# Recognizing a cupin surface with a nanobody

The target, a Cupin 2 conserved barrel domain protein from Aminomonas paucivorans, posed a problem of mixed chemistry. Its site combined a loop carrying prolines and charged side chains with strands bearing both hydrophobic and charged groups. A binder had to cover the nonpolar surfaces while finding partners for polar groups that would lose contact with water.

Target sequence: MEERTVRAWTRAETERREGDPHPRFPGVTLKERADGAVRVLTVRVEPDREIGTHRHEREWEIHQVLEGRGCLETEEGTFPYEPGAGTRIPPRVSHRVAAGPEGLLLLAVFAPQDASA

Starting nanobody: QVQLVESGGGLVQPGGSLRLSCVASGFTSGDYTRNWFRQAPGKEREFVAGVNWGSGITYYADSVKGRFTVSRDDAKNTVYLQMNSLKPEDTGVYYCKRVEADTYRSLWGQGTQVTVSS

Modelled complex:
């Protein structure tokens, strides 16, 4: 895919449930929206499931909650997730995302820690 | 440096079968999935089936459940897609994909053509 190509997707595509199973956490599906230096995924967490505690060594991670409810847990505290909520997670900060009974659908953006270029 | 190479595509009549292979070369330690996607002309790539490499748990799109089976051969670092009861709607380029747990970066193969036509 060309890096100079605009990537667009629809609400229907965002809501589609099929995608890559998360390699580590059951009940979590990843859907690639854009690749490259800045990566964009939509991430679905099934009801009462979680993206367990982990960290990314070299990337900023940004979340925006599209649907559902839950929380982001970090050593600094717990941040509620509900539609419209957002977070920016620095590299090497451990975090866990837990979905409530409705599940969660997130936009997740990954940017390299050396993004000045 | 990991590379994925698909093979086994071809032309088959409706109701027929094909077996696709995806061989990964290079070092592949860690947690990851190996997945199959397909793309018909003018359409987006869509998830077909996959396997979590560590646990062996398999996943299937609704449109292929009961007809397609994912399996693996750890010694050959190969994932297979057995496609039975093929339909014209299954026509497309089939790609294998690897998704890494730590970065969520994906690696794609170059694809193999499957054509189901009478």

All structures and binding outcomes here were computer predictions, not measurements. Residues were numbered sequentially along each chain, without an antibody numbering scheme. Each trial altered the baseline, the best design up to that point, and was compared with it.

## Trial 1: tyrosine 32 to arginine, threonine 33 to isoleucine

Both changes fell in the binder's first complementarity-determining loop, CDR1. Tyr32 only grazed the target's Pro23, while Thr33 rested against Pro21 and Pro23.

The variant scored far below the baseline and was discarded. It had no reliable modelled pose. Added bulk beside the prolines or the new positive charge could have been responsible.

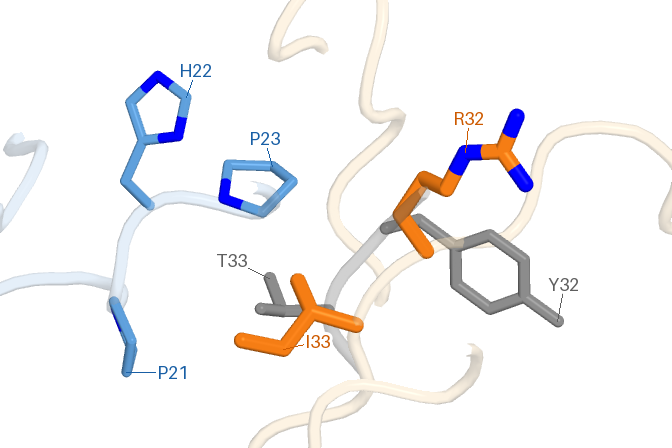
Tyrosine 32 to arginine and threonine 33 to isoleucine near target Pro21, His22 and Pro23, with old side chains gray, new ones orange and target residues blue. In every panel, a dashed line is a polar contact in that particular model; only those that persist from model to model count as bonds in the text.

## Trial 2: valine 99 to leucine

In CDR3, the binder's Val99 lay against the target's Asp20 and Pro23. Leucine offered one more carbon, with its branch farther from the backbone.

The predicted effect was positive, and Leu99 entered the baseline. It kept both contacts, perhaps fitting the loop more closely with its longer reach. Elsewhere, the binder's Tyr104 gained contact with target Leu41 but lost a hydrogen bond to His54, and the binder's Lys97 lost its salt bridge to target Glu32.

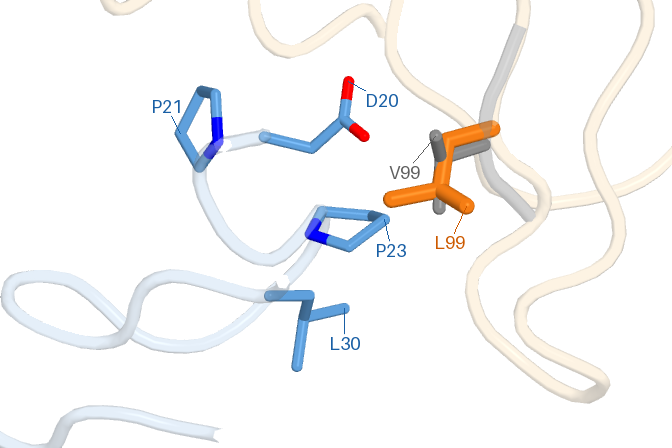
Valine 99 to leucine, with target Asp20, Pro21, Pro23 and Leu30.

## Trial 3: threonine 33 to alanine, tyrosine 104 to leucine

The binder's Thr33 now contacted only Pro23 of the target. Tyr104, in CDR3, hydrogen-bonded to target His22 and packed among His22, Leu30, Leu41, His56 and Phe110.

This pair scored far above the baseline, and both changes were carried forward. Ala33 still touched Pro23. Leu104 retained the packing with His22, Leu30 and Leu41, gave up the other contacts, and formed a backbone hydrogen bond to target Arg39. The binder's Phe47 gained contact with target Asp20, while Leu99 lost it. Smaller side chains may have let the binder settle more comfortably, though neither change could be credited alone.

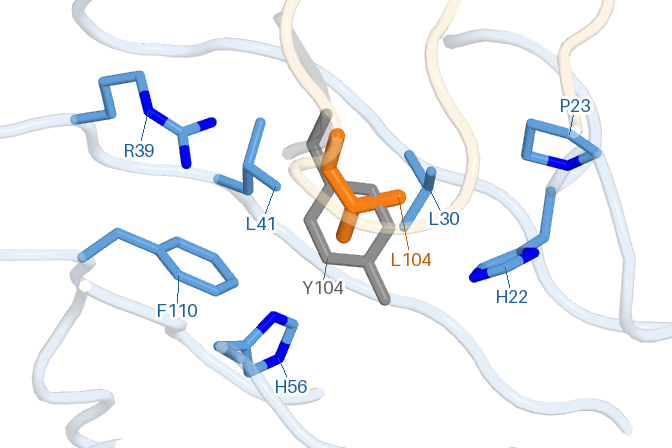
Tyrosine 104 to leucine, with target His22, Pro23, Leu30, Arg39, Leu41, His56 and Phe110.

## Trial 4: asparagine 52 to glutamine

Asn52, in CDR2, hydrogen-bonded to the target backbone at His22 and Pro23 and also leaned on Pro23. Glutamine placed the same amide one methylene farther out.

The variant scored below the baseline and was not kept. Gln52 preserved the packing and the bond to His22 but lost the bond to Pro23. The longer side chain apparently could not satisfy both backbone partners at once.

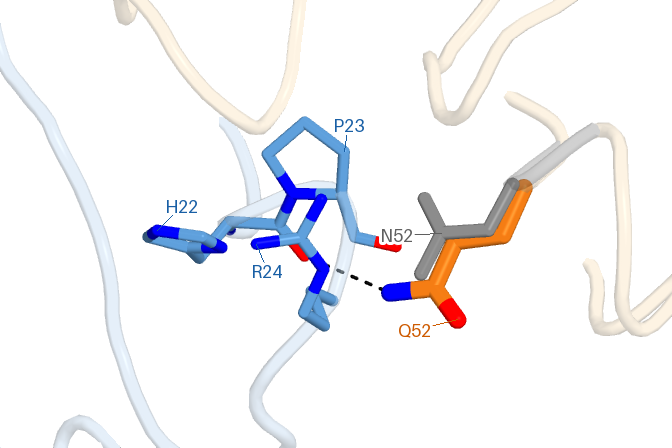
Asparagine 52 to glutamine beside target His22, Pro23 and Arg24.

## Trial 5: alanine 33 to valine, tyrosine 59 to phenylalanine

The binder's Ala33 touched target Pro23, and Tyr59 in CDR2 lay against target Pro21.

Together the changes had a large negative predicted effect and were dropped. Val33 reached both prolines, and Phe59 stayed on Pro21. However, the binder's Asn52 lost its packing on Pro23, and Leu99 replaced Phe47 against target Asp20. Valine may have nudged the loop out of place, although removal of the tyrosine hydroxyl could also have mattered.

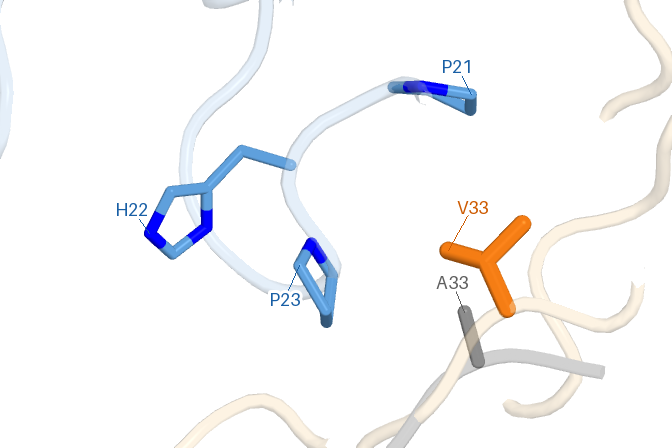
Alanine 33 to valine near target Pro21, His22 and Pro23.

## Trial 6: glycine 30 to isoleucine

The binder's Gly30, in CDR1, had no persistent contact with the target.

With isoleucine there, the design scored below the baseline, so glycine stayed. Ile30 found no steady partner either, leaving the result unexplained by contacts. A branched residue might have restricted a backbone shape that glycine allowed.

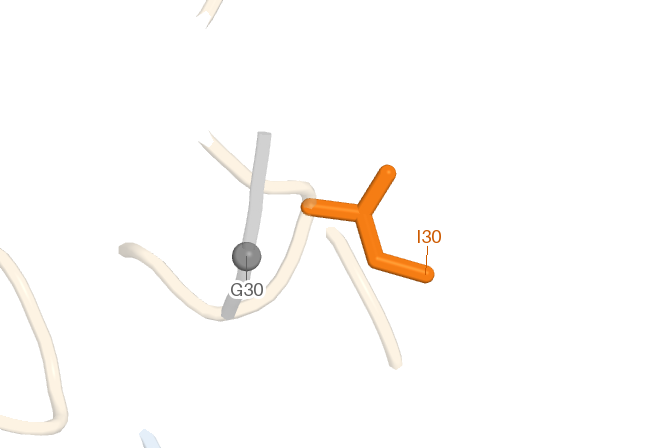
Glycine 30 to isoleucine, with the old binder laid onto the new pose and no target residue close enough to draw.

## Trial 7: aspartate 31 to serine

Asp31, also in CDR1, formed a salt bridge with the target's Arg24.

The predicted effect was negative, and aspartate was retained. Ser31 merely brushed Pro23 and Arg24, and the binder's Lys97 lost its packing against target Asp20. A short, neutral hydroxyl was probably a poor substitute for a carboxylate facing arginine.

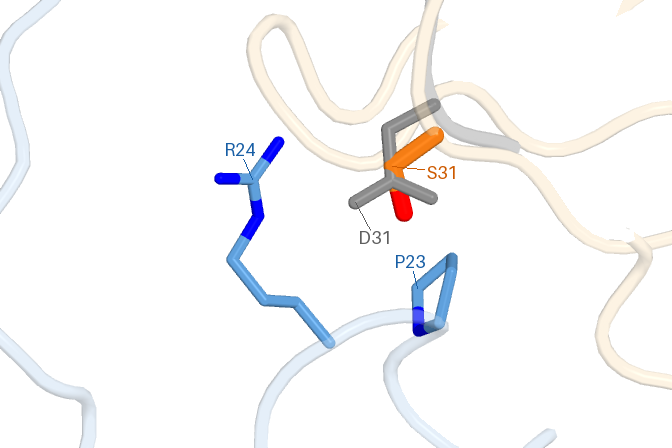
Aspartate 31 to serine, with target Pro23 and Arg24.

## Trial 8: threonine 58 to leucine

The binder's Thr58 sat in CDR2 without lasting contact with the target.

The variant scored about level with the baseline, which remained in place. Leu58 likewise made no steady contact, so its extra hydrophobic surface presumably had nothing to cover.

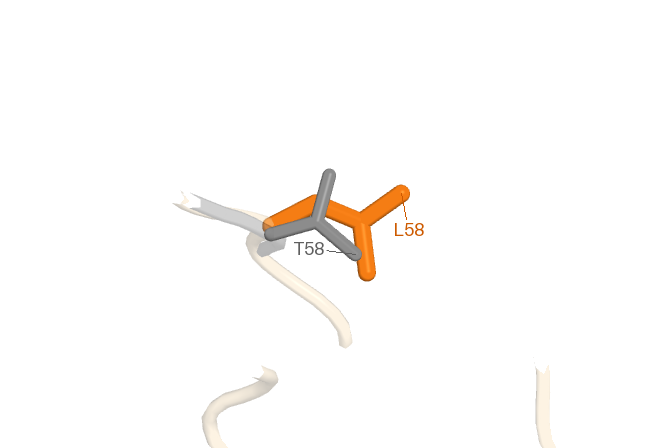
Threonine 58 to leucine, with no target residue near enough to be drawn.

## Trial 9: alanine 33 to serine, asparagine 52 to leucine

Both binder residues touched target Pro23, and Asn52 also supplied the hydrogen bonds to the backbone of His22 and Pro23.

The combination scored far below the baseline and was set aside. Ser33 and Leu52 both still met Pro23, but the hydrogen bonds were gone, as was the packing of binder Lys97 on target Asp20. Leucine resembled asparagine in shape but had no amide, a likely source of the loss. Serine's hydroxyl beside the nonpolar proline ring may have added to it.

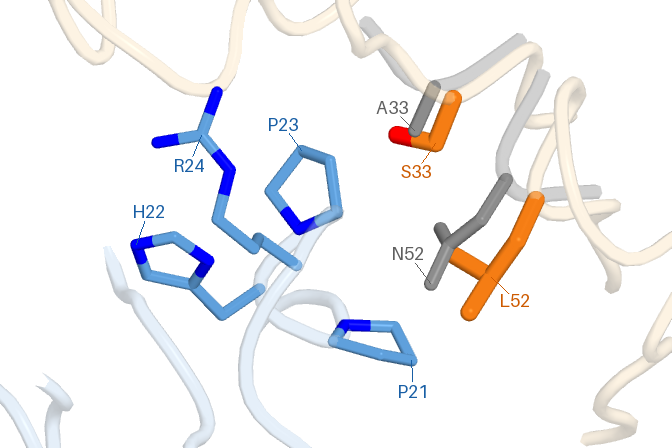
Alanine 33 to serine and asparagine 52 to leucine, with target Pro21, His22, Pro23 and Arg24.

## Trial 10: leucine 99 to asparagine, leucine 104 to valine

In CDR3, Leu99 covered target Pro23. Leu104 packed against target His22, Leu30 and Leu41, with its backbone bonded to Arg39.

The predicted effect was strongly negative, and both leucines stayed. No dependable pose emerged. Making one side chain polar and shortening the other plausibly weakened two hydrophobic contacts, but their separate costs were unknown.

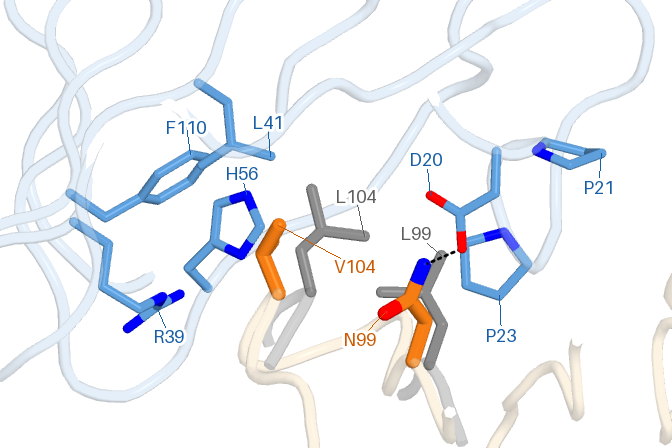
Leucine 99 to asparagine and leucine 104 to valine, with target Asp20, Pro21, Pro23, Arg39, Leu41, His56 and Phe110.

## Trial 11: aspartate 31 to glycine

This change removed the binder side chain that paired with the target's Arg24.

The design scored far below the baseline and was rejected. Its placement on the target was uncertain. Like serine, glycine could not form the salt bridge, and it may also have loosened CDR1, which would account for the larger predicted penalty.

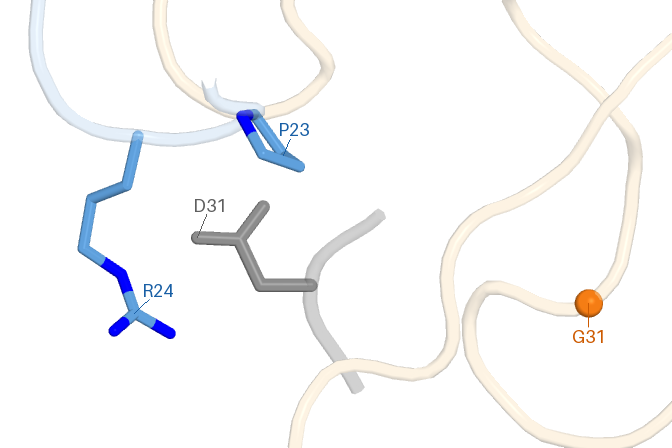
Aspartate 31 to glycine near target Pro23 and Arg24, with the variant laid onto the earlier design's pose.

## Trial 12: asparagine 52 to isoleucine

A branched hydrocarbon replaced the binder's Asn52, which had packed on target Pro23 and bonded to the backbone of His22 and Pro23.

Isoleucine had a negative predicted effect and was not adopted. It kept the proline contact but made neither hydrogen bond, and binder Lys97 again lost its packing on target Asp20. Nonpolar contact alone seemed unable to replace the amide.

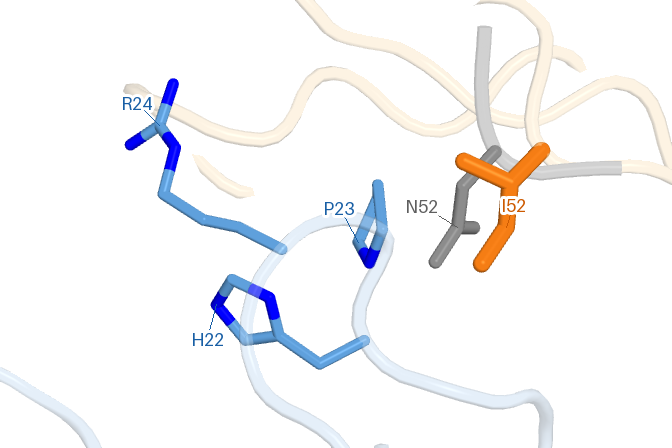
Asparagine 52 to isoleucine alongside target His22, Pro23 and Arg24.

## Trial 13: asparagine 52 to glutamate

Here the same CDR2 amide, bonded to the target backbone at His22 and Pro23, gave way to a longer, negatively charged side chain.

The variant scored far below the baseline, and Asn52 remained. Glu52 scarcely reached either residue, although binder Leu99 gained contact with target Leu30. A carboxylate could not donate hydrogen bonds to backbone carbonyls and was probably repelled by them, which would explain why it fared worse than the similarly sized glutamine.

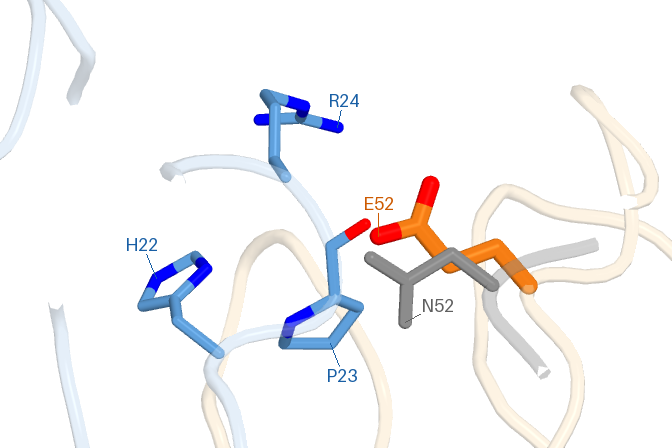
Asparagine 52 to glutamate, with target His22, Pro23 and Arg24.

## Trial 14: alanine 33 to isoleucine, alanine 101 to isoleucine

The binder's Ala33 in CDR1 and Ala101 in CDR3 both rested on target Pro23.

Enlarging them had a large negative predicted effect, so both alanines were kept. The complex had no trustworthy pose. Crowding around the proline was a reasonable explanation, though it could not be assigned to either position.

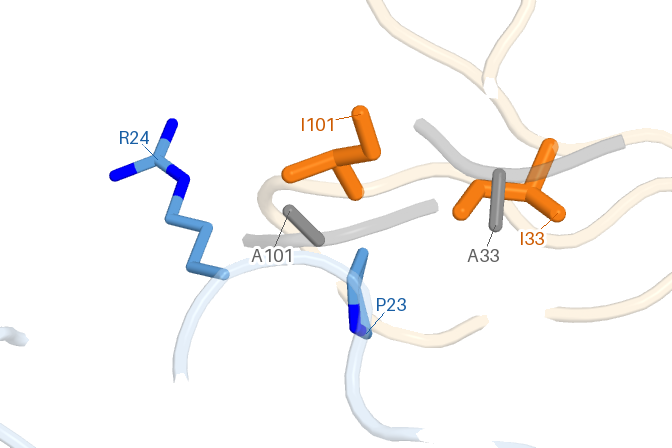
Alanine 33 to isoleucine and alanine 101 to isoleucine near target Pro23 and Arg24.

## Trial 15: asparagine 35 to glycine, glutamate 100 to leucine

Asn35, in CDR1, hydrogen-bonded to the target's Asp20. Glu100, in CDR3, only skimmed target Pro23.

The pair scored far below the baseline and was discarded. Gly35 made no steady contact, and Leu100 remained peripheral. The binder's Phe47 shifted from target Asp20 to Gly19, Leu99 met Asp20, and binder Glu46 approached the like-charged target Glu18. Losing the hydrogen bond was the likelier cause, but it was not tested alone.

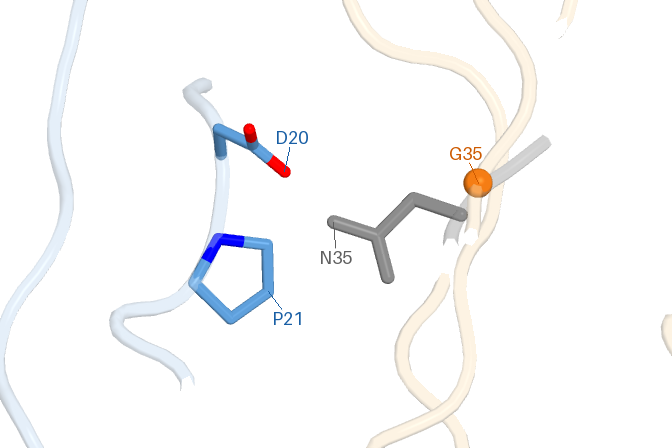
Asparagine 35 to glycine, with target Asp20 and Pro21.

## Trial 16: asparagine 35 to lysine, aspartate 102 to tyrosine

The binder's Asn35 bonded to target Asp20. Asp102, in CDR3, formed a salt bridge with target Arg24 and a backbone hydrogen bond to His56.

The predicted effect was strongly negative, and neither change was kept. No convincing pose was found. Although lysine complemented Asp20 in charge, it may have been too long or too close to the binder's own Lys97. Tyrosine, meanwhile, could not supply the charge that had paired with Arg24.

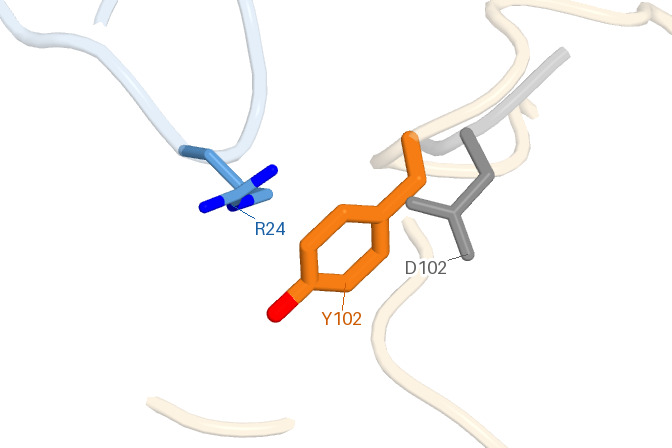
Asparagine 35 to lysine was paired with the change drawn here, aspartate 102 to tyrosine beside target Arg24.

## The resulting design

The best design came from trial 3 and combined threonine 33 to alanine, valine 99 to leucine and tyrosine 104 to leucine. It scored far above the starting nanobody, with a confidently predicted interface.

Final nanobody: QVQLVESGGGLVQPGGSLRLSCVASGFTSGDYARNWFRQAPGKEREFVAGVNWGSGITYYADSVKGRFTVSRDDAKNTVYLQMNSLKPEDTGVYYCKRLEADTLRSLWGQGTQVTVSS

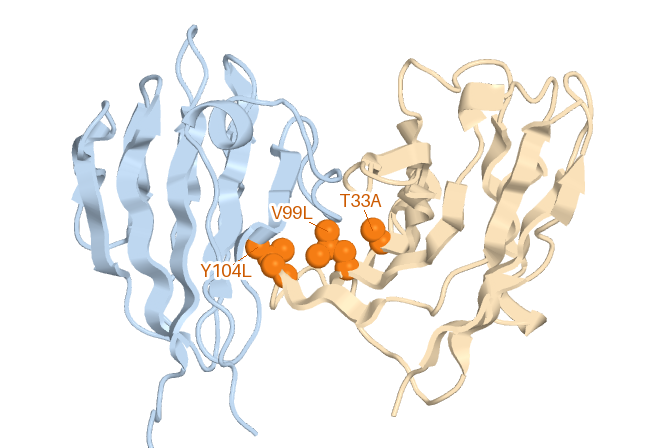
The whole final complex, with the target pale blue, the binder pale orange and side chains differing from the start as orange spheres.

## What the predictions favored

The predictions favored a close nonpolar fit around the target's prolines. The binder's Ala33, Leu99 and Ala101 met Pro23, while Phe47 and Tyr59 covered Pro21. Leu104 occupied the patch formed by target His22, Leu30 and Leu41. Leucine improved on valine at 99 by itself, whereas the support for Ala33, Ala101 and Leu104 came from paired changes.

Polar groups appeared to need the right length as well as the right chemistry. The clearest preferences were binder Asn52, a short amide facing the target backbone, and Asp31, a carboxylate facing target Arg24. The favored design also paired Asp102 with Arg24, Asn35 and Lys97 with target Asp20, and Arg105 with target Glu59, though none of these was tested singly.

The predictions argued against replacing Asn52 or neutralizing Asp31 and, less directly, against adding bulk at 33 and 101 or stripping Asp20 and Arg24 of other partners. Hydrophobic side chains that did not reach the target, as at binder positions 30 and 58, brought no predicted gain.